The target is Excinuclease ABC from Candidatus Pelagibacterales, possibly a single domain of it.

Target sequence: MHFVYLLISSGTKPNTYVGYTNDLFKRVTAHNSGKGAKYTRGRHWILAYYEIFKSKNLALKREHALKKNYKLRKSIKDNYLINL

Starting nanobody, numbered sequentially along the chain: QVQLQESGGGLVQPGGSLRLSCAASGFTEGILQMRWYRQAPGEEREFVAFIEVFTGYTNYADSVKGRFTISRDNGKNTLYLQMNSLKPEDTAVYFCVARGPGFGFSWGQGTQVTVSS

Modelled complex:
Amino acid sequence: MHFVYLLISSGTKPNTYVGYTNDLFKRVTAHNSGKGAKYTRGRHWILAYYEIFKSKNLALKREHALKKNYKLRKSIKDNYLINL
Amino acid sequence: QVQLQESGGGLVQPGGSLRLSCAASGFTEGILQMRWYRQAPGEEREFVAFIEVFTGYTNYADSVKGRFTISRDNGKNTLYLQMNSLKPEDTAVYFCVARGPGFGFSWGQGTQVTVSS
């Protein structure tokens, strides 16, 4: 399985991070232990959203689209925070 | 798809305790967070607690903080809510909720909790 996901950082001004993985548990753990992407180091990250794909190519296309779609990323962040 | 079945509700005296269970089945590997909500008659649904599956991070509504504890069973897809020091205002139907892919939320049917003398 292939996953496209969005992380939200903890703190007063939460940031977002979009990524791709074939193992959500391993990847989120890596981000939170400083072994993920350079951008995610030194922060605590919450898995706020993900989508599942059977095809890596479809997942990578979706990851790219989600990275470029500010409105969708903001909607995901706002929806997660409101539904707490 | 995820199916959720709550149990453990009932009638209890003020100051008493109950433990709710929620069994998850179906596509449970897609669950990223599990939650409890409650709804009293004539009121809107109210958030009670959540637990993140990956990290074990928990969060509680202020009204239940210190009295309720959310937890998961290792190796099983069972969610628990330990409710202590129960009050009449805790009377409600309690719903188990699983947050899956996309904006998908799956809801159980609910279990009644009644706190009354």

All structures here are modeled, so read every effect on binding as a prediction rather than a measurement.

## Design 1: positions 30 and 32

Summary for glycine 30 to arginine with leucine 32 to alanine, both in the binder's CDR1: a predicted neutral change. This adds a positive charge and trims a hydrophobic side chain, but neither version settles reliably on the target, so there are no contacts to compare. The starting sequence remains the template, the best design so far and the base for further replacements.

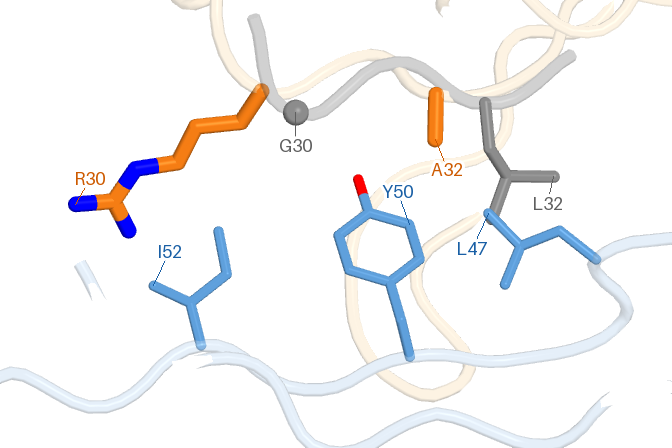
Glycine 30 to arginine and leucine 32 to alanine with target Leu47, Tyr50 and Ile52, showing old side chains in gray, new ones in orange and target residues in blue. The close-ups each come from a single predicted structure, whose polar contacts are dashed; the text follows the consensus of the predictions, so the two can differ.

## Design 2: positions 52, 99, 102 and 103

For the variant with glutamate 52 to phenylalanine in CDR2, plus arginine 99 to phenylalanine, glycine 102 to methionine and phenylalanine 103 to tryptophan in CDR3, predicted binding weakens. Trading charges for hydrophobic bulk yields no dependable binding mode, and the template stays.

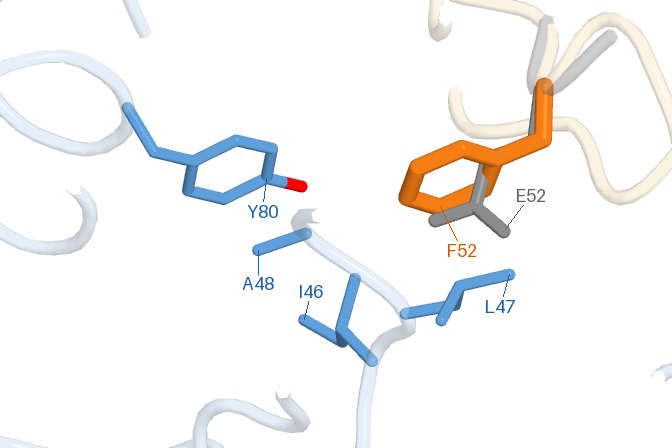
Glutamate 52 to phenylalanine with target Ile46, Leu47, Ala48 and Tyr80, the old binder overlaid on the new pose.

## Design 3: positions 54 and 103

Phenylalanine 54 to tyrosine and phenylalanine 103 to valine leave the nanobody a weaker binder in the model. CDR2 gains a hydroxyl and CDR3 loses a ring, but with the placement still uncertain, I can't blame either. Neither is kept.

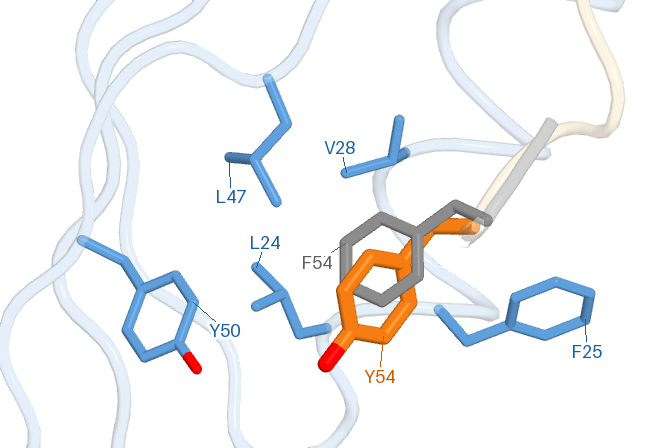
Phenylalanine 54 to tyrosine with target Leu24, Phe25 and Val28.

## Design 4: positions 30, 54, 99 and 101

When glycine 30 to aspartate, phenylalanine 54 to leucine, arginine 99 to phenylalanine and proline 101 to leucine are modeled together, the complex is destabilized. These span all three loops, and no reliable contacts emerge to explain the loss. The set is dropped.

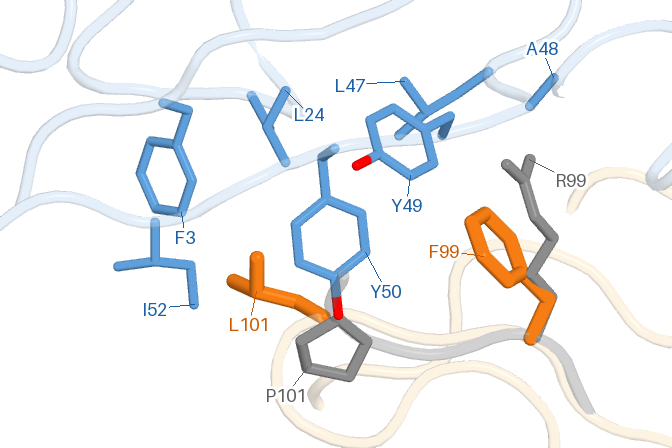
Proline 101 to leucine and arginine 99 to phenylalanine with target Leu47, Ala48, Tyr49 and Tyr50, the old binder overlaid on the new pose.

## Design 5: positions 30, 100, 101 and 103

Against the target, glycine 30 to aspartate, glycine 100 to arginine, proline 101 to alanine and phenylalanine 103 to histidine make for a worse predicted binder. CDR3 becomes more polar, and swapping out glycine and proline may reshape it. The docking remains unresolved and the template is unchanged.

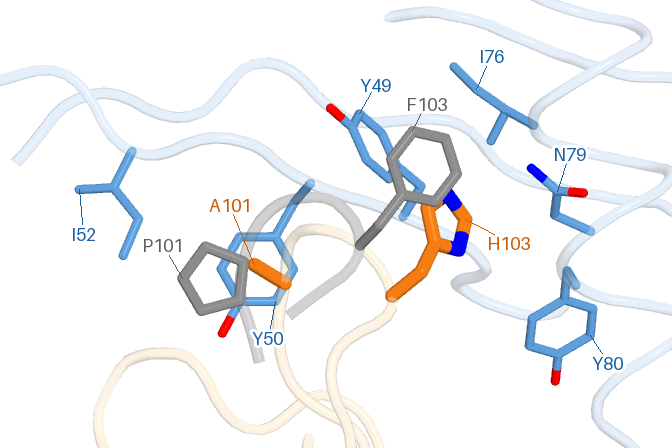
Phenylalanine 103 to histidine and proline 101 to alanine with target Tyr49, Tyr50, Ile76 and Asn79.

## Design 6: positions 30, 35, 54 and 99

Summary for glycine 30 to alanine, arginine 35 to tyrosine, phenylalanine 54 to tyrosine and arginine 99 to glycine: a predicted setback. CDR1 and CDR3 each lose a positive charge, though no trustworthy interface shows whether that matters. Nothing carries forward.

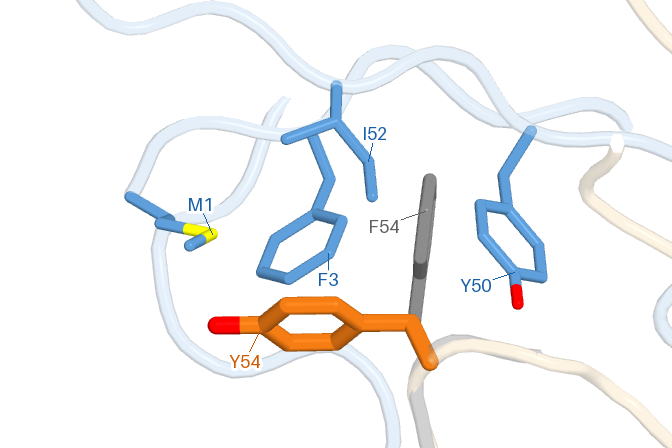
Phenylalanine 54 to tyrosine with target Met1, Phe3, Tyr50 and Ile52, the old binder overlaid on the new pose.

## Design 7: positions 30 and 35

For the variant with glycine 30 to asparagine and arginine 35 to isoleucine, the computed strength of binding shrinks. Isoleucine lacks arginine's reach and its hydrogen-bonding group, a possible cost that the uncertain placement can't confirm. The template holds.

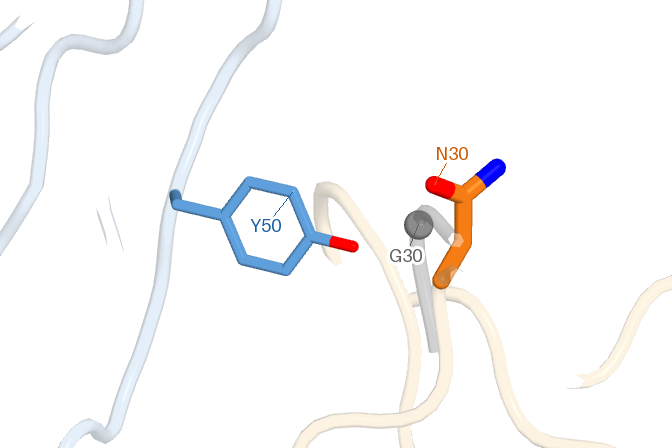
Glycine 30 to asparagine with target Tyr50.

## Design 8: positions 27, 30, 35 and 99

Phenylalanine 27 to leucine, glycine 30 to serine, arginine 35 to serine and arginine 99 to asparagine leave the nanobody with weaker predicted binding. There is again no settled interface, and the set is discarded. Every design that replaces the binder's Arg35 has fared worse so far, though always with other changes present.

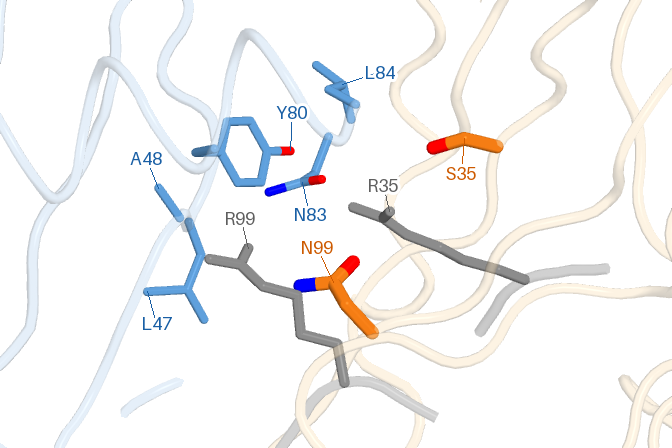
Arginine 99 to asparagine and arginine 35 to serine with target Leu47, Ala48, Tyr80 and Leu84.

## Design 9: positions 54 and 102

When phenylalanine 54 to leucine and glycine 102 to serine are modeled, the complex is stabilized. Where the template has no dependable placement, this design has one. The binder's Leu54 in CDR2 rests against Leu24, Phe25 and Val28 on a target helix, while its Ser102 in CDR3 only grazes the target's Tyr49 and Asn79.

Leucine plausibly suits this hydrophobic patch because it is nonpolar and can adjust its shape more than a flat ring can. It is no guarantee, since design 4 also carries it, and serine could be helping by restricting the CDR3 backbone. The pair becomes the new template.

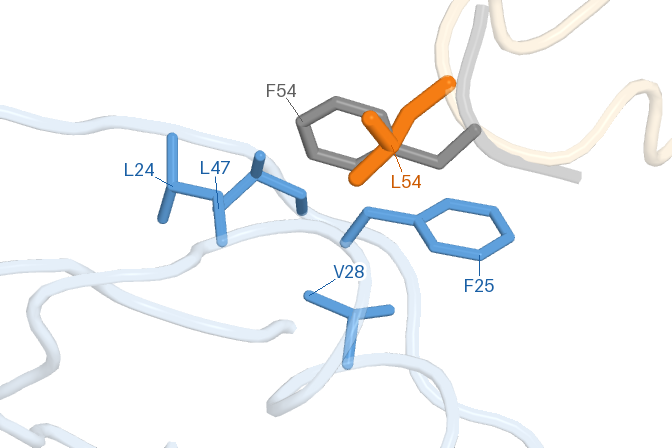
Phenylalanine 54 to leucine with target Leu24, Phe25, Val28 and Leu47.

## Design 10: positions 32, 52, 57 and 105

Against the target, leucine 32 to tyrosine, glutamate 52 to serine, tyrosine 57 to valine and phenylalanine 105 to tryptophan make for a much worse predicted binder. In the template, the binder's Leu32 lies on target strand residues Leu47, Ala48 and Tyr50. Its Glu52 meets the target's Ile46, its Tyr57 covers His44 and Ile46, and its Phe105 leans on Asn79.

The variant loses that defined arrangement. Shortening both CDR2 side chains may uncover the target's Ile46, while the larger rings may crowd their sites. Design 9 remains the template.

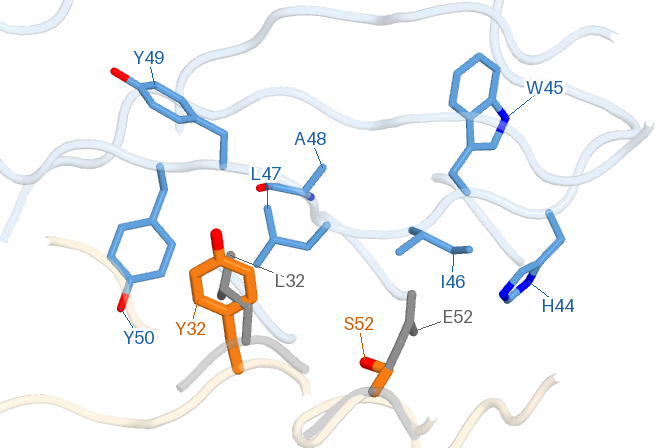
Leucine 32 to tyrosine and glutamate 52 to serine with target His44 through Tyr50, the variant overlaid on the earlier design's pose.

## Design 11: positions 33, 99, 101 and 103

Summary for glutamine 33 to asparagine, arginine 99 to tyrosine, proline 101 to leucine and phenylalanine 103 to leucine: a large predicted improvement.

In CDR3, the old Arg99 hydrogen-bonds to the target's Ala48 backbone and Asn79, and lies against Tyr80. The new Tyr99 gives up the Asn79 bond, keeps the backbone bond, and packs against both Ala48 and Tyr80. A ring with a hydroxyl tip seems well matched to a site offering nonpolar surface beside an available backbone group.

The binder's Leu101 loses the backbone-to-backbone hydrogen bond that proline makes with the target's Tyr50, but extends the packing to Tyr49 as well as Tyr50. The old Phe103 lies along the target's Leu72, Ser75, Ile76 and Asn79. Leu103 instead bridges Tyr49 on the strand and Ile76 on the helix, preserving the backbone hydrogen bond to Asn79.

In CDR1, the shorter Asn33 drops glutamine's hydrogen bond to the target's Tyr80 and just brushes Ile46, Leu47 and Tyr80. The binder's Arg35 now bonds to Tyr80 itself rather than its backbone. Elsewhere, the binder's Thr55 gains contact with the target's Val28 and Phe105 with Tyr80, while framework Tyr37 lets go of the target's Ile82 and Asn83.

My reading is that better nonpolar fit outweighs the lost hydrogen bonds, though no single replacement can take the credit. All four enter the template.

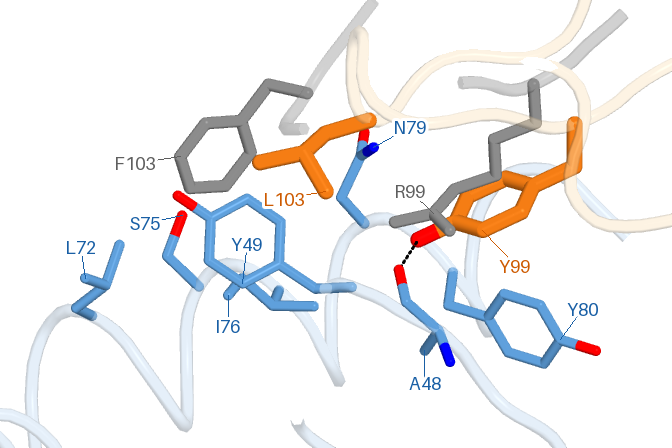
Phenylalanine 103 to leucine and arginine 99 to tyrosine with target Ala48, Tyr49, Ile76, Asn79 and Tyr80.

## Design 12: positions 33, 99, 103 and 105

For the variant with asparagine 33 to isoleucine, tyrosine 99 to arginine, leucine 103 to tyrosine and phenylalanine 105 to glutamine, predicted binding drops sharply. The template's Phe105 sits against the target's Tyr80, Asn83 and Leu84, and its Tyr99 also meets Tyr80. Replacing both rings with polar chains probably strips that cover, and tyrosine may fit poorly where Leu103 lies between the target's Tyr49 and Ile76. No clear binding mode survives, so design 11 stays the template.

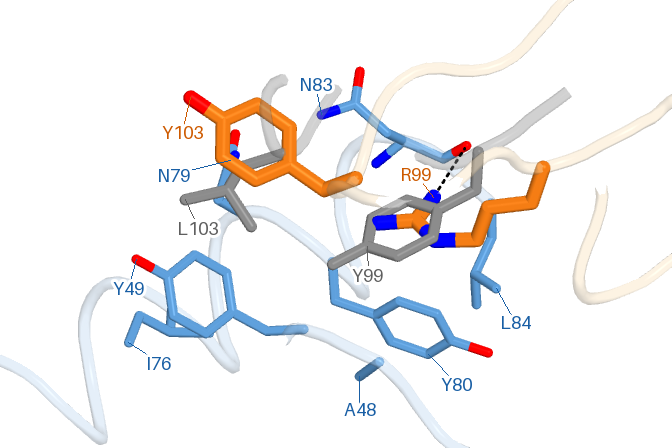
Leucine 103 to tyrosine and tyrosine 99 to arginine with target Ala48, Tyr49, Ile76 and Tyr80.

## Design 13: positions 33, 54, 55 and 103

Asparagine 33 to tryptophan, leucine 54 to tyrosine, threonine 55 to valine and leucine 103 to phenylalanine leave the nanobody a far weaker binder in the model. The template's Leu54 and Thr55 sit on the target helix around Val28, and its Asn33 is already within touching distance of the target. The new rings may overcrowd these sites, as the placement becomes unreliable. Phe103 is compatible with docking in design 9, so it is a less obvious suspect. None is kept.

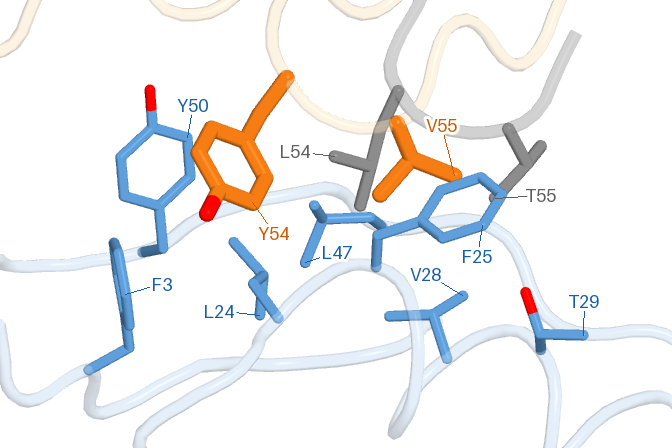
Leucine 54 to tyrosine and threonine 55 to valine with target Leu24, Phe25, Val28 and Thr29.

## Design 14: positions 30 and 100

When glycine 30 to serine and glycine 100 to leucine are modeled, the complex is about as stable as before. Neither position touches the target consistently, before or after, which may explain the tolerance. The binder's Glu52 gains packing on the target's Ile46, while its Leu32 leaves Leu47, Thr55 leaves Val28, and Arg35 loses its bond to Tyr80. That particular bond therefore looks dispensable. The template is retained.

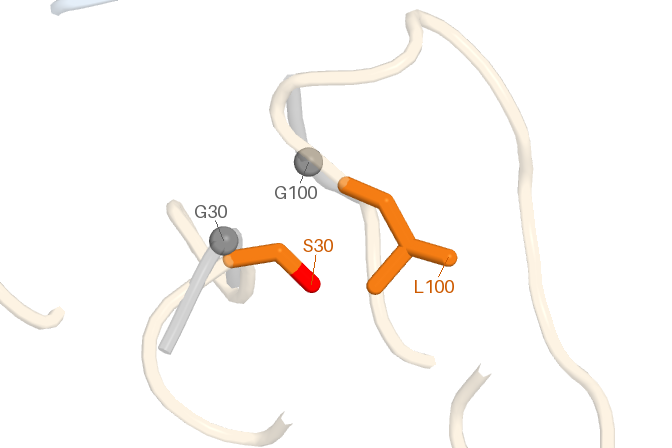
Glycine 30 to serine and glycine 100 to leucine, with no target residue near enough to draw.

## Design 15: positions 35, 57, 99 and 105

Against the target, arginine 35 to tyrosine, tyrosine 57 to arginine, tyrosine 99 to tryptophan and phenylalanine 105 to leucine make for a far worse computed binder. The template's Arg35, Tyr99 and Phe105 all converge on the target's Tyr80, and this design reshapes that whole cluster. Tryptophan also lacks tyrosine's hydroxyl, and Arg57 puts a charge where a ring covers the target's His44 and Ile46. Any of these could explain why the docking becomes uncertain. The set is dropped.

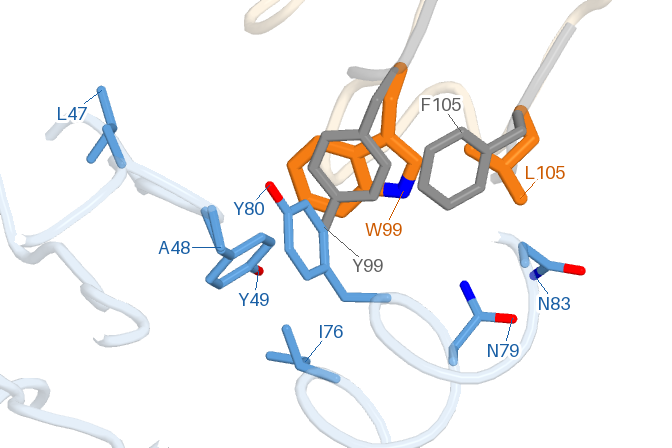
Tyrosine 99 to tryptophan and phenylalanine 105 to leucine with target Ala48, Asn79, Tyr80 and Asn83, the variant overlaid on the earlier design's pose.

## Design 16: positions 33, 35, 55 and 101

Summary for asparagine 33 to valine, arginine 35 to glycine, threonine 55 to isoleucine and leucine 101 to glycine: a large predicted setback. The glycines remove side chains that pack against the target's Tyr80 and Leu84 (from Arg35) and Tyr49 and Tyr50 (from Leu101), and they may loosen the loops too. That seems the likeliest reason the model no longer places the binder reliably, although the other replacements may contribute. The template stands.

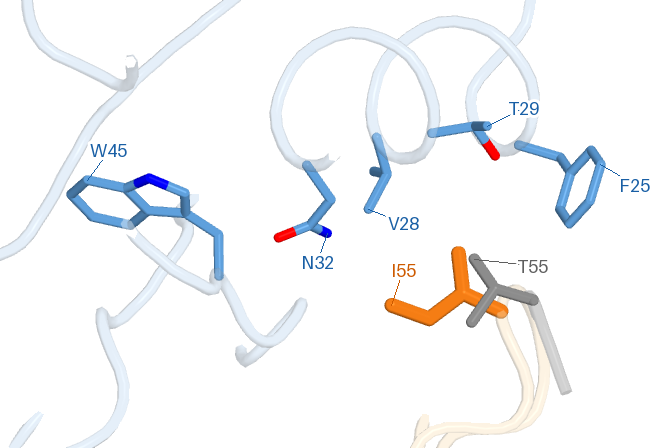
Threonine 55 to isoleucine with target Phe25, Val28, Thr29 and Trp45.

## Design 17: positions 29 and 100

For the variant with glutamate 29 to serine and glycine 100 to leucine, the expected strength of binding falls. The binder's Glu29 skims the target's Tyr50, whereas Ser29 and Leu100 make no lasting contact. More telling, its Leu103 loses both the packing on the target's Tyr49 and Ile76 and the backbone bond to Asn79. Leu100 is tolerated in design 14, so Ser29 or the combination may shift the loops indirectly. Neither is kept.

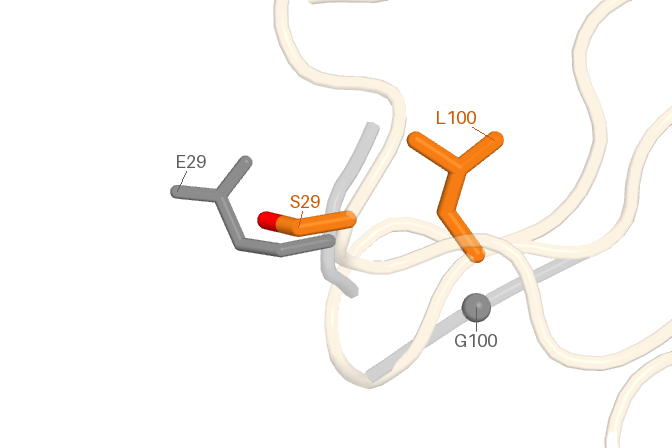
Glutamate 29 to serine and glycine 100 to leucine, with no target residue near enough to draw.

## What this target wants

The best overall is design 11, which carries Asn33, Leu54, Tyr99, Leu101, Ser102 and Leu103. It is predicted to bind far better than the start, with moderate confidence in its interface.

Final sequence: QVQLQESGGGLVQPGGSLRLSCAASGFTEGILNMRWYRQAPGEEREFVAFIEVLTGYTNYADSVKGRFTISRDNGKNTLYLQMNSLKPEDTAVYFCVAYGLSLGFSWGQGTQVTVSS

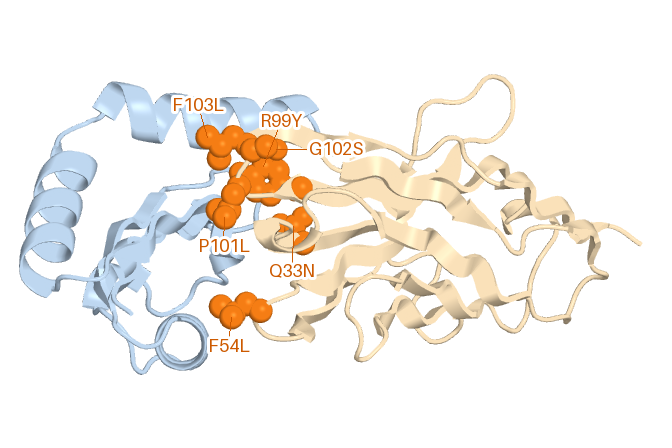
The whole final complex, with the target in pale blue, the binder in pale orange and side chains that differ from the start as orange spheres.

The predictions favor well-fitted nonpolar coverage of the target's strand and neighboring helices. Along the strand, the binder's Leu32 and Leu101 cover the target's Leu47 through Tyr50, while its Phe50 and Tyr57 cover Ile46. Its Glu52 and Tyr99 hydrogen-bond to the backbone of the target's Leu47 and Ala48, respectively, so those positions appear to need a polar tip.

On the helices, the models favor leucine at binder position 54 for the target's Leu24, Phe25 and Val28, with a small threonine beside it at 55. They also favor leucine at 103, between the target's Tyr49 and Ile76. The target's Tyr80 is best served by the binder's long Arg35 and the rings of Tyr99 and Phe105.

The predictions argue against adding large rings at binder positions 32, 33 and 54, shortening 52 and 57, stripping 35 or 101 to glycine, or reworking the cluster around the target's Tyr80. Positions 30 and 100 look more forgiving. Since every design combines replacements, each single-position preference is an inference.